The target was a RodZ-like C-terminal domain from a Desulfoluna protein. Its binding site comprised several β-strands and their adjoining loops, offering backbone hydrogen-bonding groups among polar and hydrophobic side chains.

Target sequence: MKEKRRSEKTREGLLLEILSAGKAHVKVSADGSQPKPYAMRQGERISIRAVESFNILLEDKCAVALFYNGRPVEIPGPCGRPVNLWIP

Starting design, an 89-residue minibinder: MEELRKKLEKYSLEGLKKYLEEEGFVFPLPPGFKITAERLAKHAANLIRLQESEEEKEFILVAFSVVALKVDGMSPEDFEKEVEELLKQ

Predicted complex (target, then binder):
Amino acid sequence: MKEKRRSEKTREGLLLEILSAGKAHVKVSADGSQPKPYAMRQGERISIRAVESFNILLEDKCAVALFYNGRPVEIPGPCGRPVNLWIP
Amino acid sequence: MEELRKKLEKYSLEGLKKYLEEEGFVFPLPPGFKITAERLAKHAANLIRLQESEEEKEFILVAFSVVALKVDGMSPEDFEKEVEELLKQ
């Protein structure tokens, strides 16, 4: 019987922050959940929590900045093309 | 699909990672991090759920099956069944 411990698990949750620098379309799945689409405009910020992982589809990586547990996420590749990420 | 698989099987694991990045699929494999075929199947299923294009879904399935084979020796048939099972959840 391996039950999650209340205090231990809640303090170690994962946080994804997305900051938009312009019009941006992003889809995010936390812990394998149904993907949620986000239509973001300049200056918008969203925060999504997970226990295990995030899967992210960015339609244009240059339109957003991603932060994982407060740390910037480097996204390789050119602007204007879709990028699929999994974190961690 | 078979031609894509044969092409990708010729890559080293490092070359395959780079090819996938160029195709827009980023693998966060930091030093010391161990990835398994089961974890790859989970992420493949999650990525497939994000796509609207059947061509992209098929690409993910084939490409990740090759990664799983190189990393963990899982057969493409077992990998595909694992992903399909995860997609039913």

The binder laid a short strand alongside target Asn84 to Trp86, while its third helix reached target Lys27, Pro35 and Asn55. All structures and effects on binding came from computational prediction, and none was measured. Each mutant was compared with the baseline, the best design up to that point.

## Mutant 1: E52D

Binder Glu52, in a loop, formed a salt bridge with target Lys27. Shortening it to aspartate was expected to make little difference, and the baseline stood. Asp52 kept the bridge, suggesting that either acid could reach the flexible lysine.

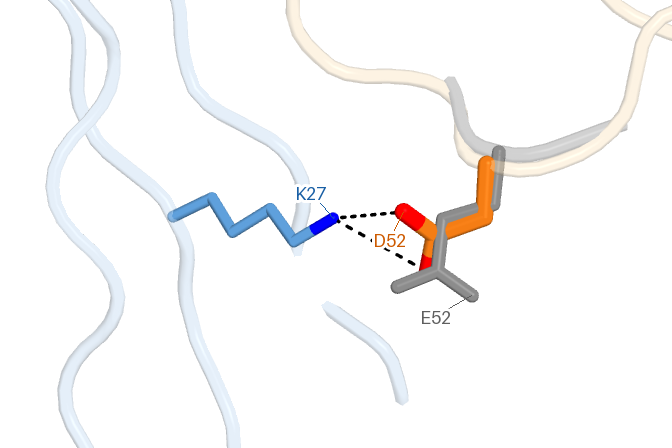
E52D beside target Lys27, with the old side chain in gray, the new one in orange and target residues in blue. The close-ups each come from a single predicted structure, whose polar contacts are dashed; the discussion ignores those that don't recur across predictions.

## Mutant 2: P28I

Pro28, in the binder's strand, rested against target Trp86 and Pro88. Isoleucine here was expected to help, and the mutant became the baseline. Ile28 packed against target Val73 and Ile87 and made a backbone hydrogen bond with Trp86. Binder Leu29 gained contact with Pro88, and binder Phe33 with both Trp86 and Pro88, while binder Ile35 left Trp86. Unlike proline, isoleucine has a backbone NH and favors β-structure, so it probably extended the pairing between the strands.

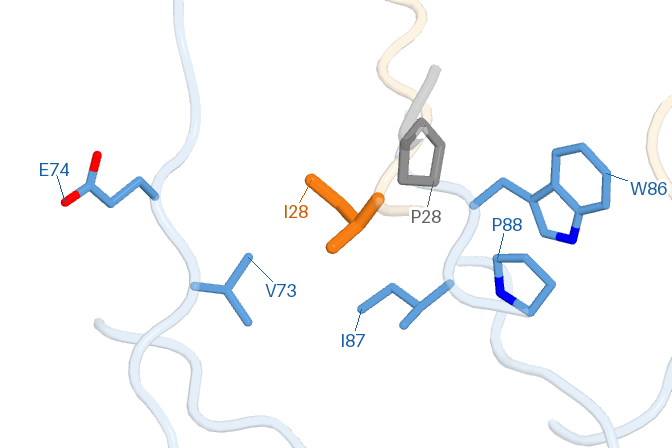
P28I with target Val73, Trp86, Ile87 and Pro88.

## Mutant 3: Q51N

Gln51, in the binder's third helix, hydrogen-bonded to target Asn84. The predicted effect of asparagine was negligible, and the edit was not kept. The shorter amide made the same bond.

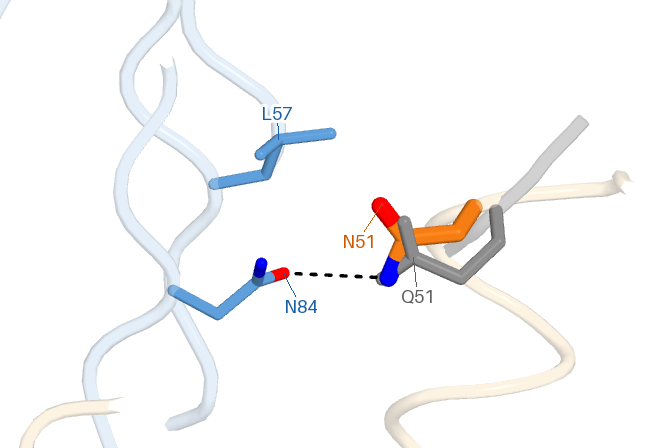
Q51N with target Leu57 and Asn84.

## Mutant 4: F33E

The binder's loop residue Phe33 lay against target Trp86 and Pro88. Glutamate in its place was expected to hurt severely and was discarded. No reliable binding arrangement emerged, plausibly because a carboxylate was a poor substitute for an aromatic ring against two largely nonpolar rings.

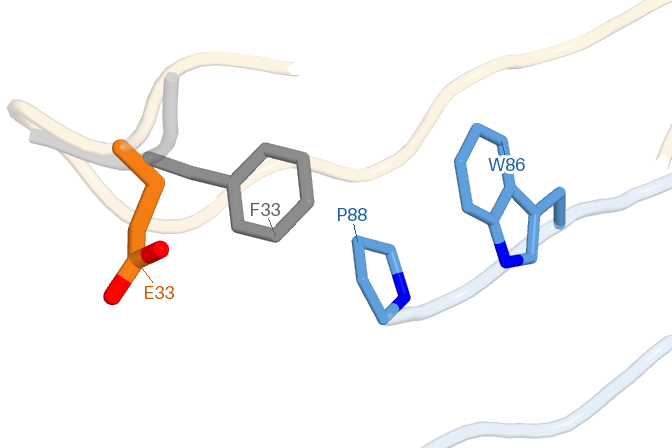
F33E with target Trp86 and Pro88.

## Mutant 5: K10S, N46A and F64Y

Binder Asn46, in the third helix, packed against target Asn55 and hydrogen-bonded to it. Lys10 and Phe64, in the binder's first and fourth helices, had no consistent target contact. Together the edits were expected to hurt greatly, so the baseline remained. The complex could not be modelled with confidence, and no single edit could be blamed.

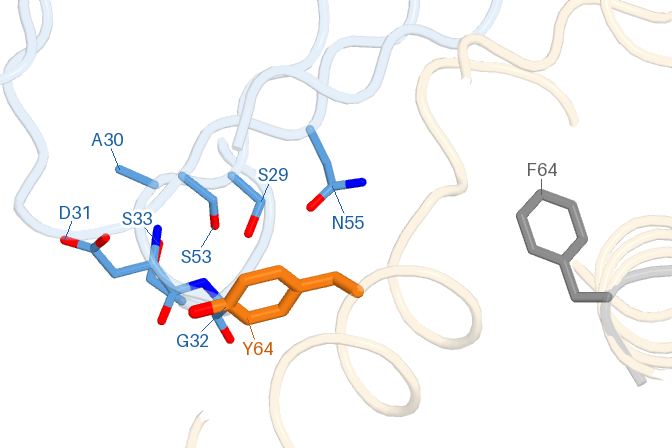
F64Y, with the mutant superimposed on the baseline pose, near target Ser29, Gly32 and Asn55.

## Mutant 6: E84K

Glu84, in the binder's fifth helix, made no regular contact with the target. Reversing its charge was expected neither to help nor to hurt, and the edit was dropped. The lysine likewise stayed clear of the interface.

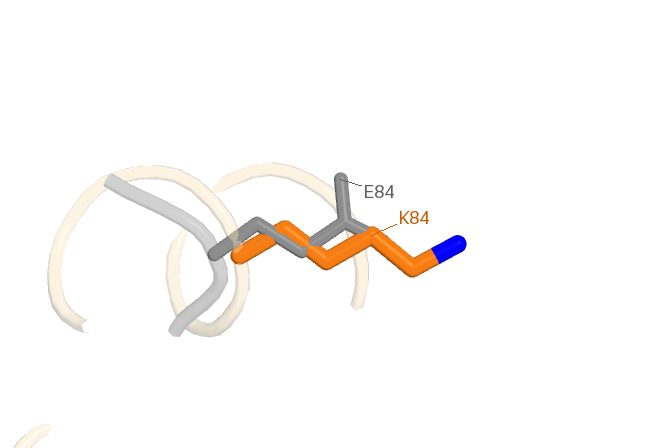
E84K, with no target residue near enough to show.

## Mutant 7: E23Q, N46K and R49F

Binder Glu23, in the second helix, grazed target Arg81. In the binder's third helix, Asn46 hydrogen-bonded to target Asn55 and Arg49 leaned on target Pro35. This combination was expected to hurt and was set aside. Gln23 and Phe49 preserved their predecessors' contacts. Lys46 still touched Asn55, but its hydrogen bond moved to the backbone of target Gly32, against which it also packed. Crowding by the lysine was one possible cause, though the edits were not separated.

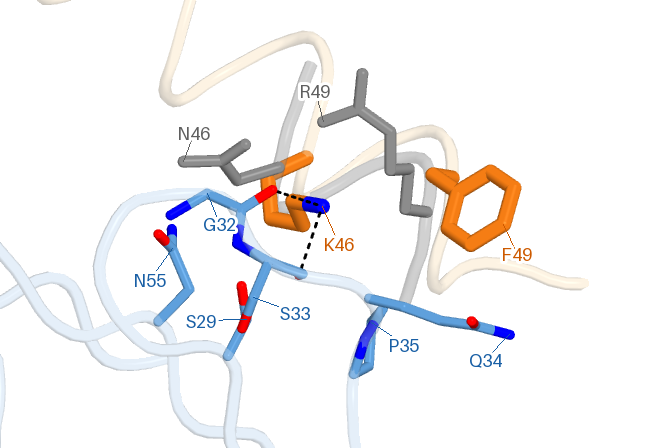
N46K and R49F with target Gly32, Pro35 and Asn55.

## Mutant 8: Y19F

Tyr19, in the binder's second helix, had no lasting partner on the target. Removing its hydroxyl left predicted binding about the same, and the baseline was retained. Phe19 found no partner either.

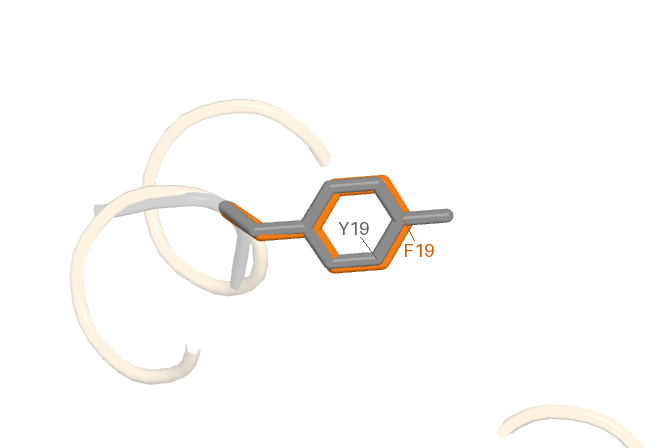
Y19F, with no target residue in range.

## Mutant 9: F33M

This edit put methionine in place of binder Phe33, which covered target Trp86 and Pro88. It was expected to hurt and was not adopted. Met33 held Pro88 but lost Trp86, and binder Arg49 lost target Pro35. A flexible hydrophobic chain apparently replaced only part of what the broad ring provided.

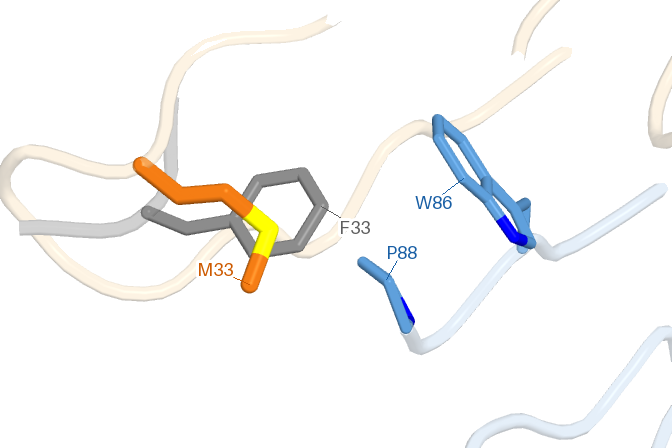
F33M with target Trp86 and Pro88.

## Mutant 10: E23N

Binder Glu23 only brushed target Arg81. With asparagine there, no appreciable change was expected, and the baseline stayed. Asn23 was just as peripheral, suggesting that the negative charge had contributed little.

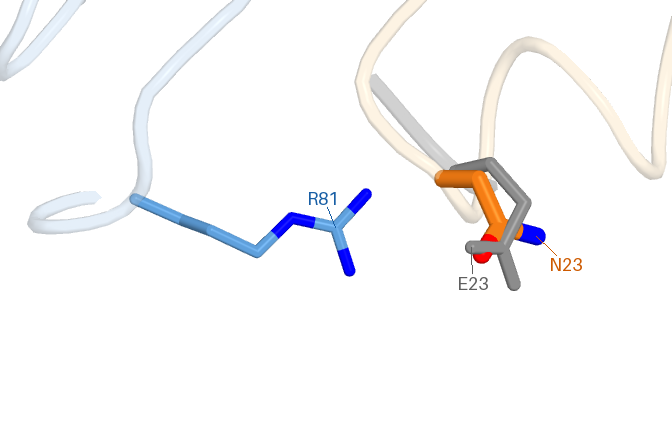
E23N beside target Arg81.

## Mutant 11: F25Y, V26Y and R49W

In the binder's strand, Phe25 touched target Asn84, while Val26 packed against target Pro76, Val83 and Leu85 and made backbone hydrogen bonds with Asn84 and Trp86. Binder Arg49 lay on target Pro35. The three edits were expected to hurt badly and were abandoned. The binder's placement became uncertain. A tyrosine may have been too large for the valine's enclosed position, but the other edits could also have contributed.

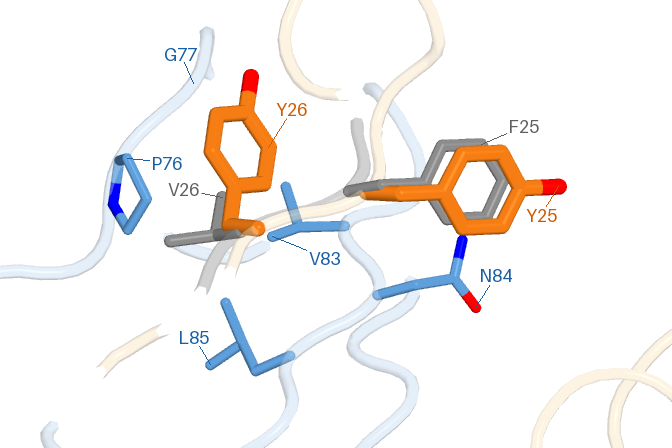
V26Y and F25Y with target Pro76, Val83, Asn84 and Leu85.

## Mutant 12: E21Y, F27L and F33I

Binder Glu21, in the second helix, skimmed target Pro76. Binder Phe27 and Phe33 both met target Trp86, and Phe33 also met Pro88. The set was expected to hurt heavily, leaving the baseline in place. No dependable complex was predicted. Removing two aromatic neighbors of Trp86 was a plausible cause, although the share of each edit was unknown.

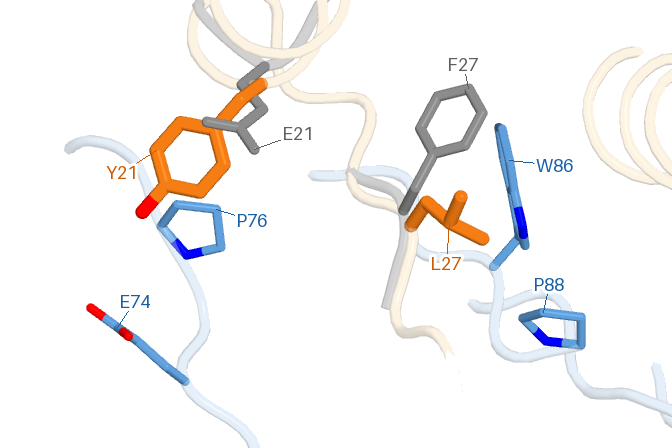
E21Y and F27L with target Pro76, Trp86 and Pro88.

## Mutant 13: K10S, N46A and Q51N

Binder Lys10 had no stable target contact, while binder Asn46 and Gln51 hydrogen-bonded to target Asn55 and Asn84, respectively. These edits were expected to help, and all three entered the baseline. Ser10 remained off the interface, Ala46 touched Asn55 without a hydrogen bond, and Asn51 kept the bond to Asn84. Binder Leu40 gained target Trp86 and binder Arg49 bonded to the backbone of target Gly32, while the Glu52 bridge to target Lys27 disappeared. Less bulk may have let the helix settle differently, but no edit could be credited individually.

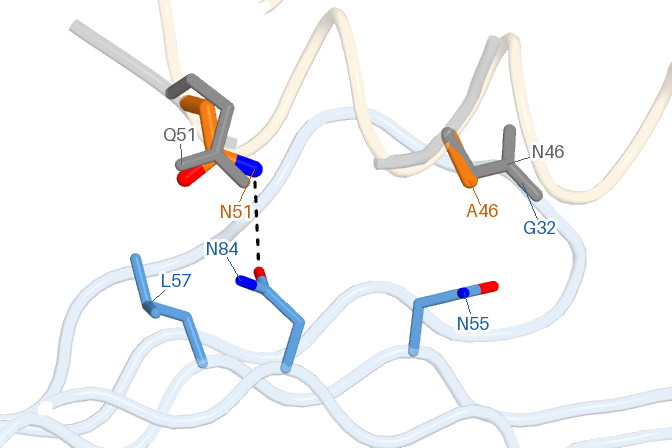
N46A and Q51N with target Gly32, Asn55, Leu57 and Asn84.

## Mutant 14: L50I

Leu50, in the binder's third helix, nestled among target Lys27, Pro35 and Asn55. Its isomer isoleucine was expected to hurt sharply and was rejected. The prediction gave no trustworthy pose. Isoleucine branches closer to the backbone, which probably suited both this recess and the helix less well.

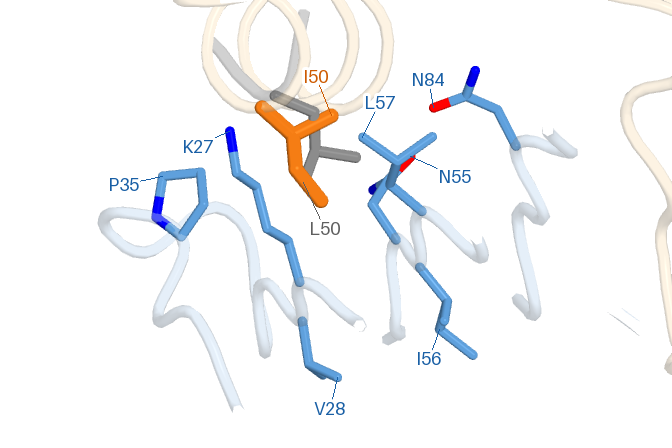
L50I with target Lys27, Pro35, Asn55 and Ile56.

## Mutant 15: E56I

Glu56, in the binder's fourth helix, did not consistently reach the target. Isoleucine was expected to help and was carried forward. Ile56 made no steady contact either, but target Lys27 regained its bridge to binder Glu52 and a hydrogen bond with binder Leu50. Binder Leu40 lost target Trp86, and binder Lys42 lost a salt bridge with the target's own Glu52. The benefit was presumably indirect.

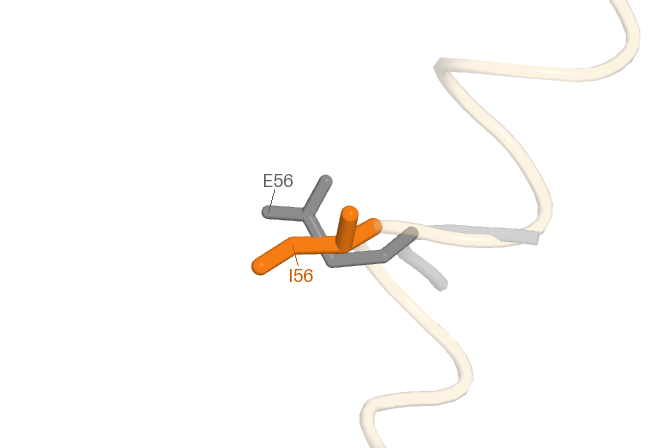
E56I, with no target residue close enough to draw.

## Mutant 16: F64Y

Phe64, also in the binder's fourth helix, had no persistent target contact. Adding a hydroxyl was expected to help greatly, and this mutant became the baseline. Tyr64 gained no target partner, and binder Val26 lost target Val83, so the contacts did not explain the gain. All three edits of mutant 5 were now present, joined by Q51N and E56I, suggesting that their effect depended on the surrounding sequence.

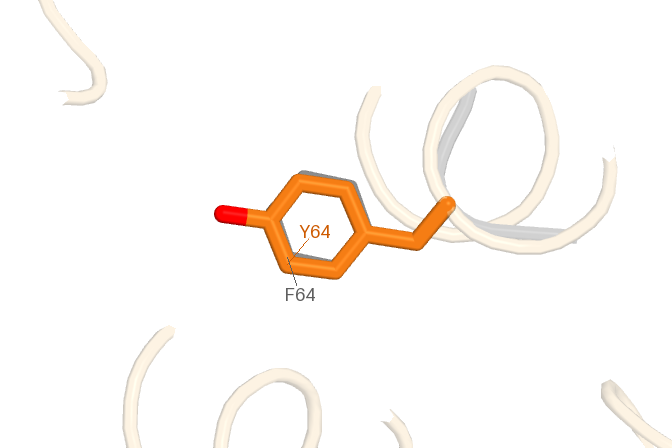
F64Y, with no target residue nearby to display.

## Mutant 17: A46L

Binder Ala46 sat against target Asn55. Enlarging it to leucine was expected to hurt, so alanine stayed. Leu46 added contact with target Gly32, but binder Ile28 lost target Val73, and binder Leu29 and Arg39 lost target Trp86. The extra bulk may have shifted the binder, consistent with the lysine in mutant 7.

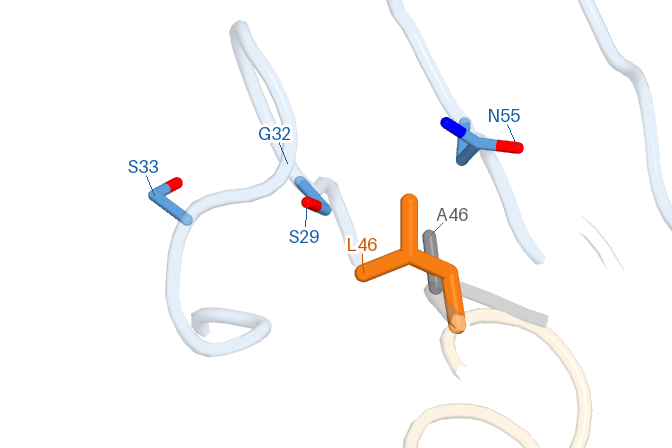
A46L with target Ser29, Gly32, Ser33 and Asn55.

## Mutant 18: H43I

His43, in the binder's third helix, hydrogen-bonded to target Asn55 and packed against target Trp86. Isoleucine was expected to hurt markedly and was not kept. Ile43 retained the packing but could not form the bond. Binder Val26 and Ile35 gained target Val83 and Trp86, respectively, while binder Leu50 lost target Ile56. Histidine probably mattered because one ring served both a polar and an aromatic neighbor.

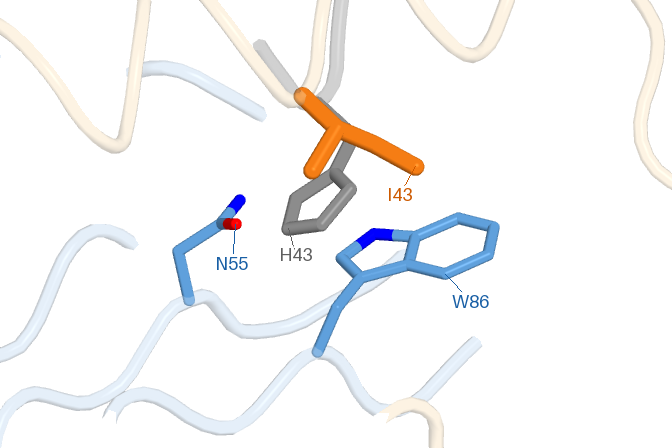
H43I with target Asn55 and Trp86.

## The final design and its target

The best design was mutant 16, carrying K10S, P28I, N46A, Q51N, E56I and F64Y. It had a confidently modelled interface and was expected to bind far better than the starting design.

Final sequence: MEELRKKLESYSLEGLKKYLEEEGFVFILPPGFKITAERLAKHAAALIRLNESEEIKEFILVAYSVVALKVDGMSPEDFEKEVEELLKQ

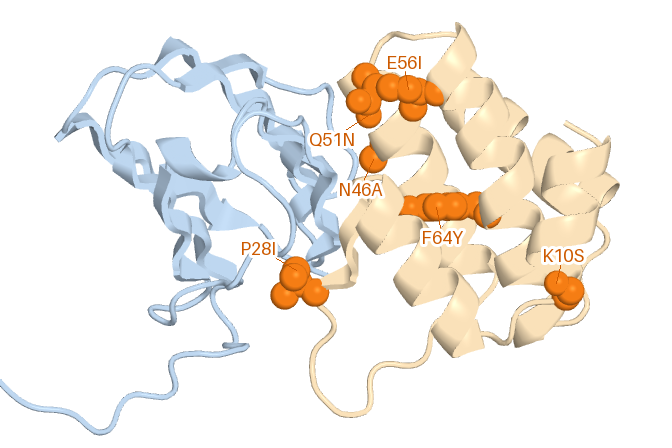
The final complex, with the target in pale blue, the binder in pale orange and side chains differing from the start as orange spheres.

The predictions favored a binder strand paired with target Asn84 to Trp86, with hydrophobic side chains at binder positions 26 and 28 and a backbone NH available at 28. Around target Trp86 they favored aromatic rings, most clearly binder Phe33. On the binder's third helix, they preferred histidine at 43 to bridge target Asn55 and Trp86, a small residue at 46, and leucine at 50 against target Lys27 and Pro35. Either amide served at binder position 51, and either acid at 52. Binder Ile56 and Tyr64 were also favored, despite lacking steady target contacts.

The changes to avoid, by these predictions, were proline at binder position 28, a charged or flexible replacement for Phe33, isoleucine at 43 or 50, bulk at 46 and, less certainly, a large ring at 26.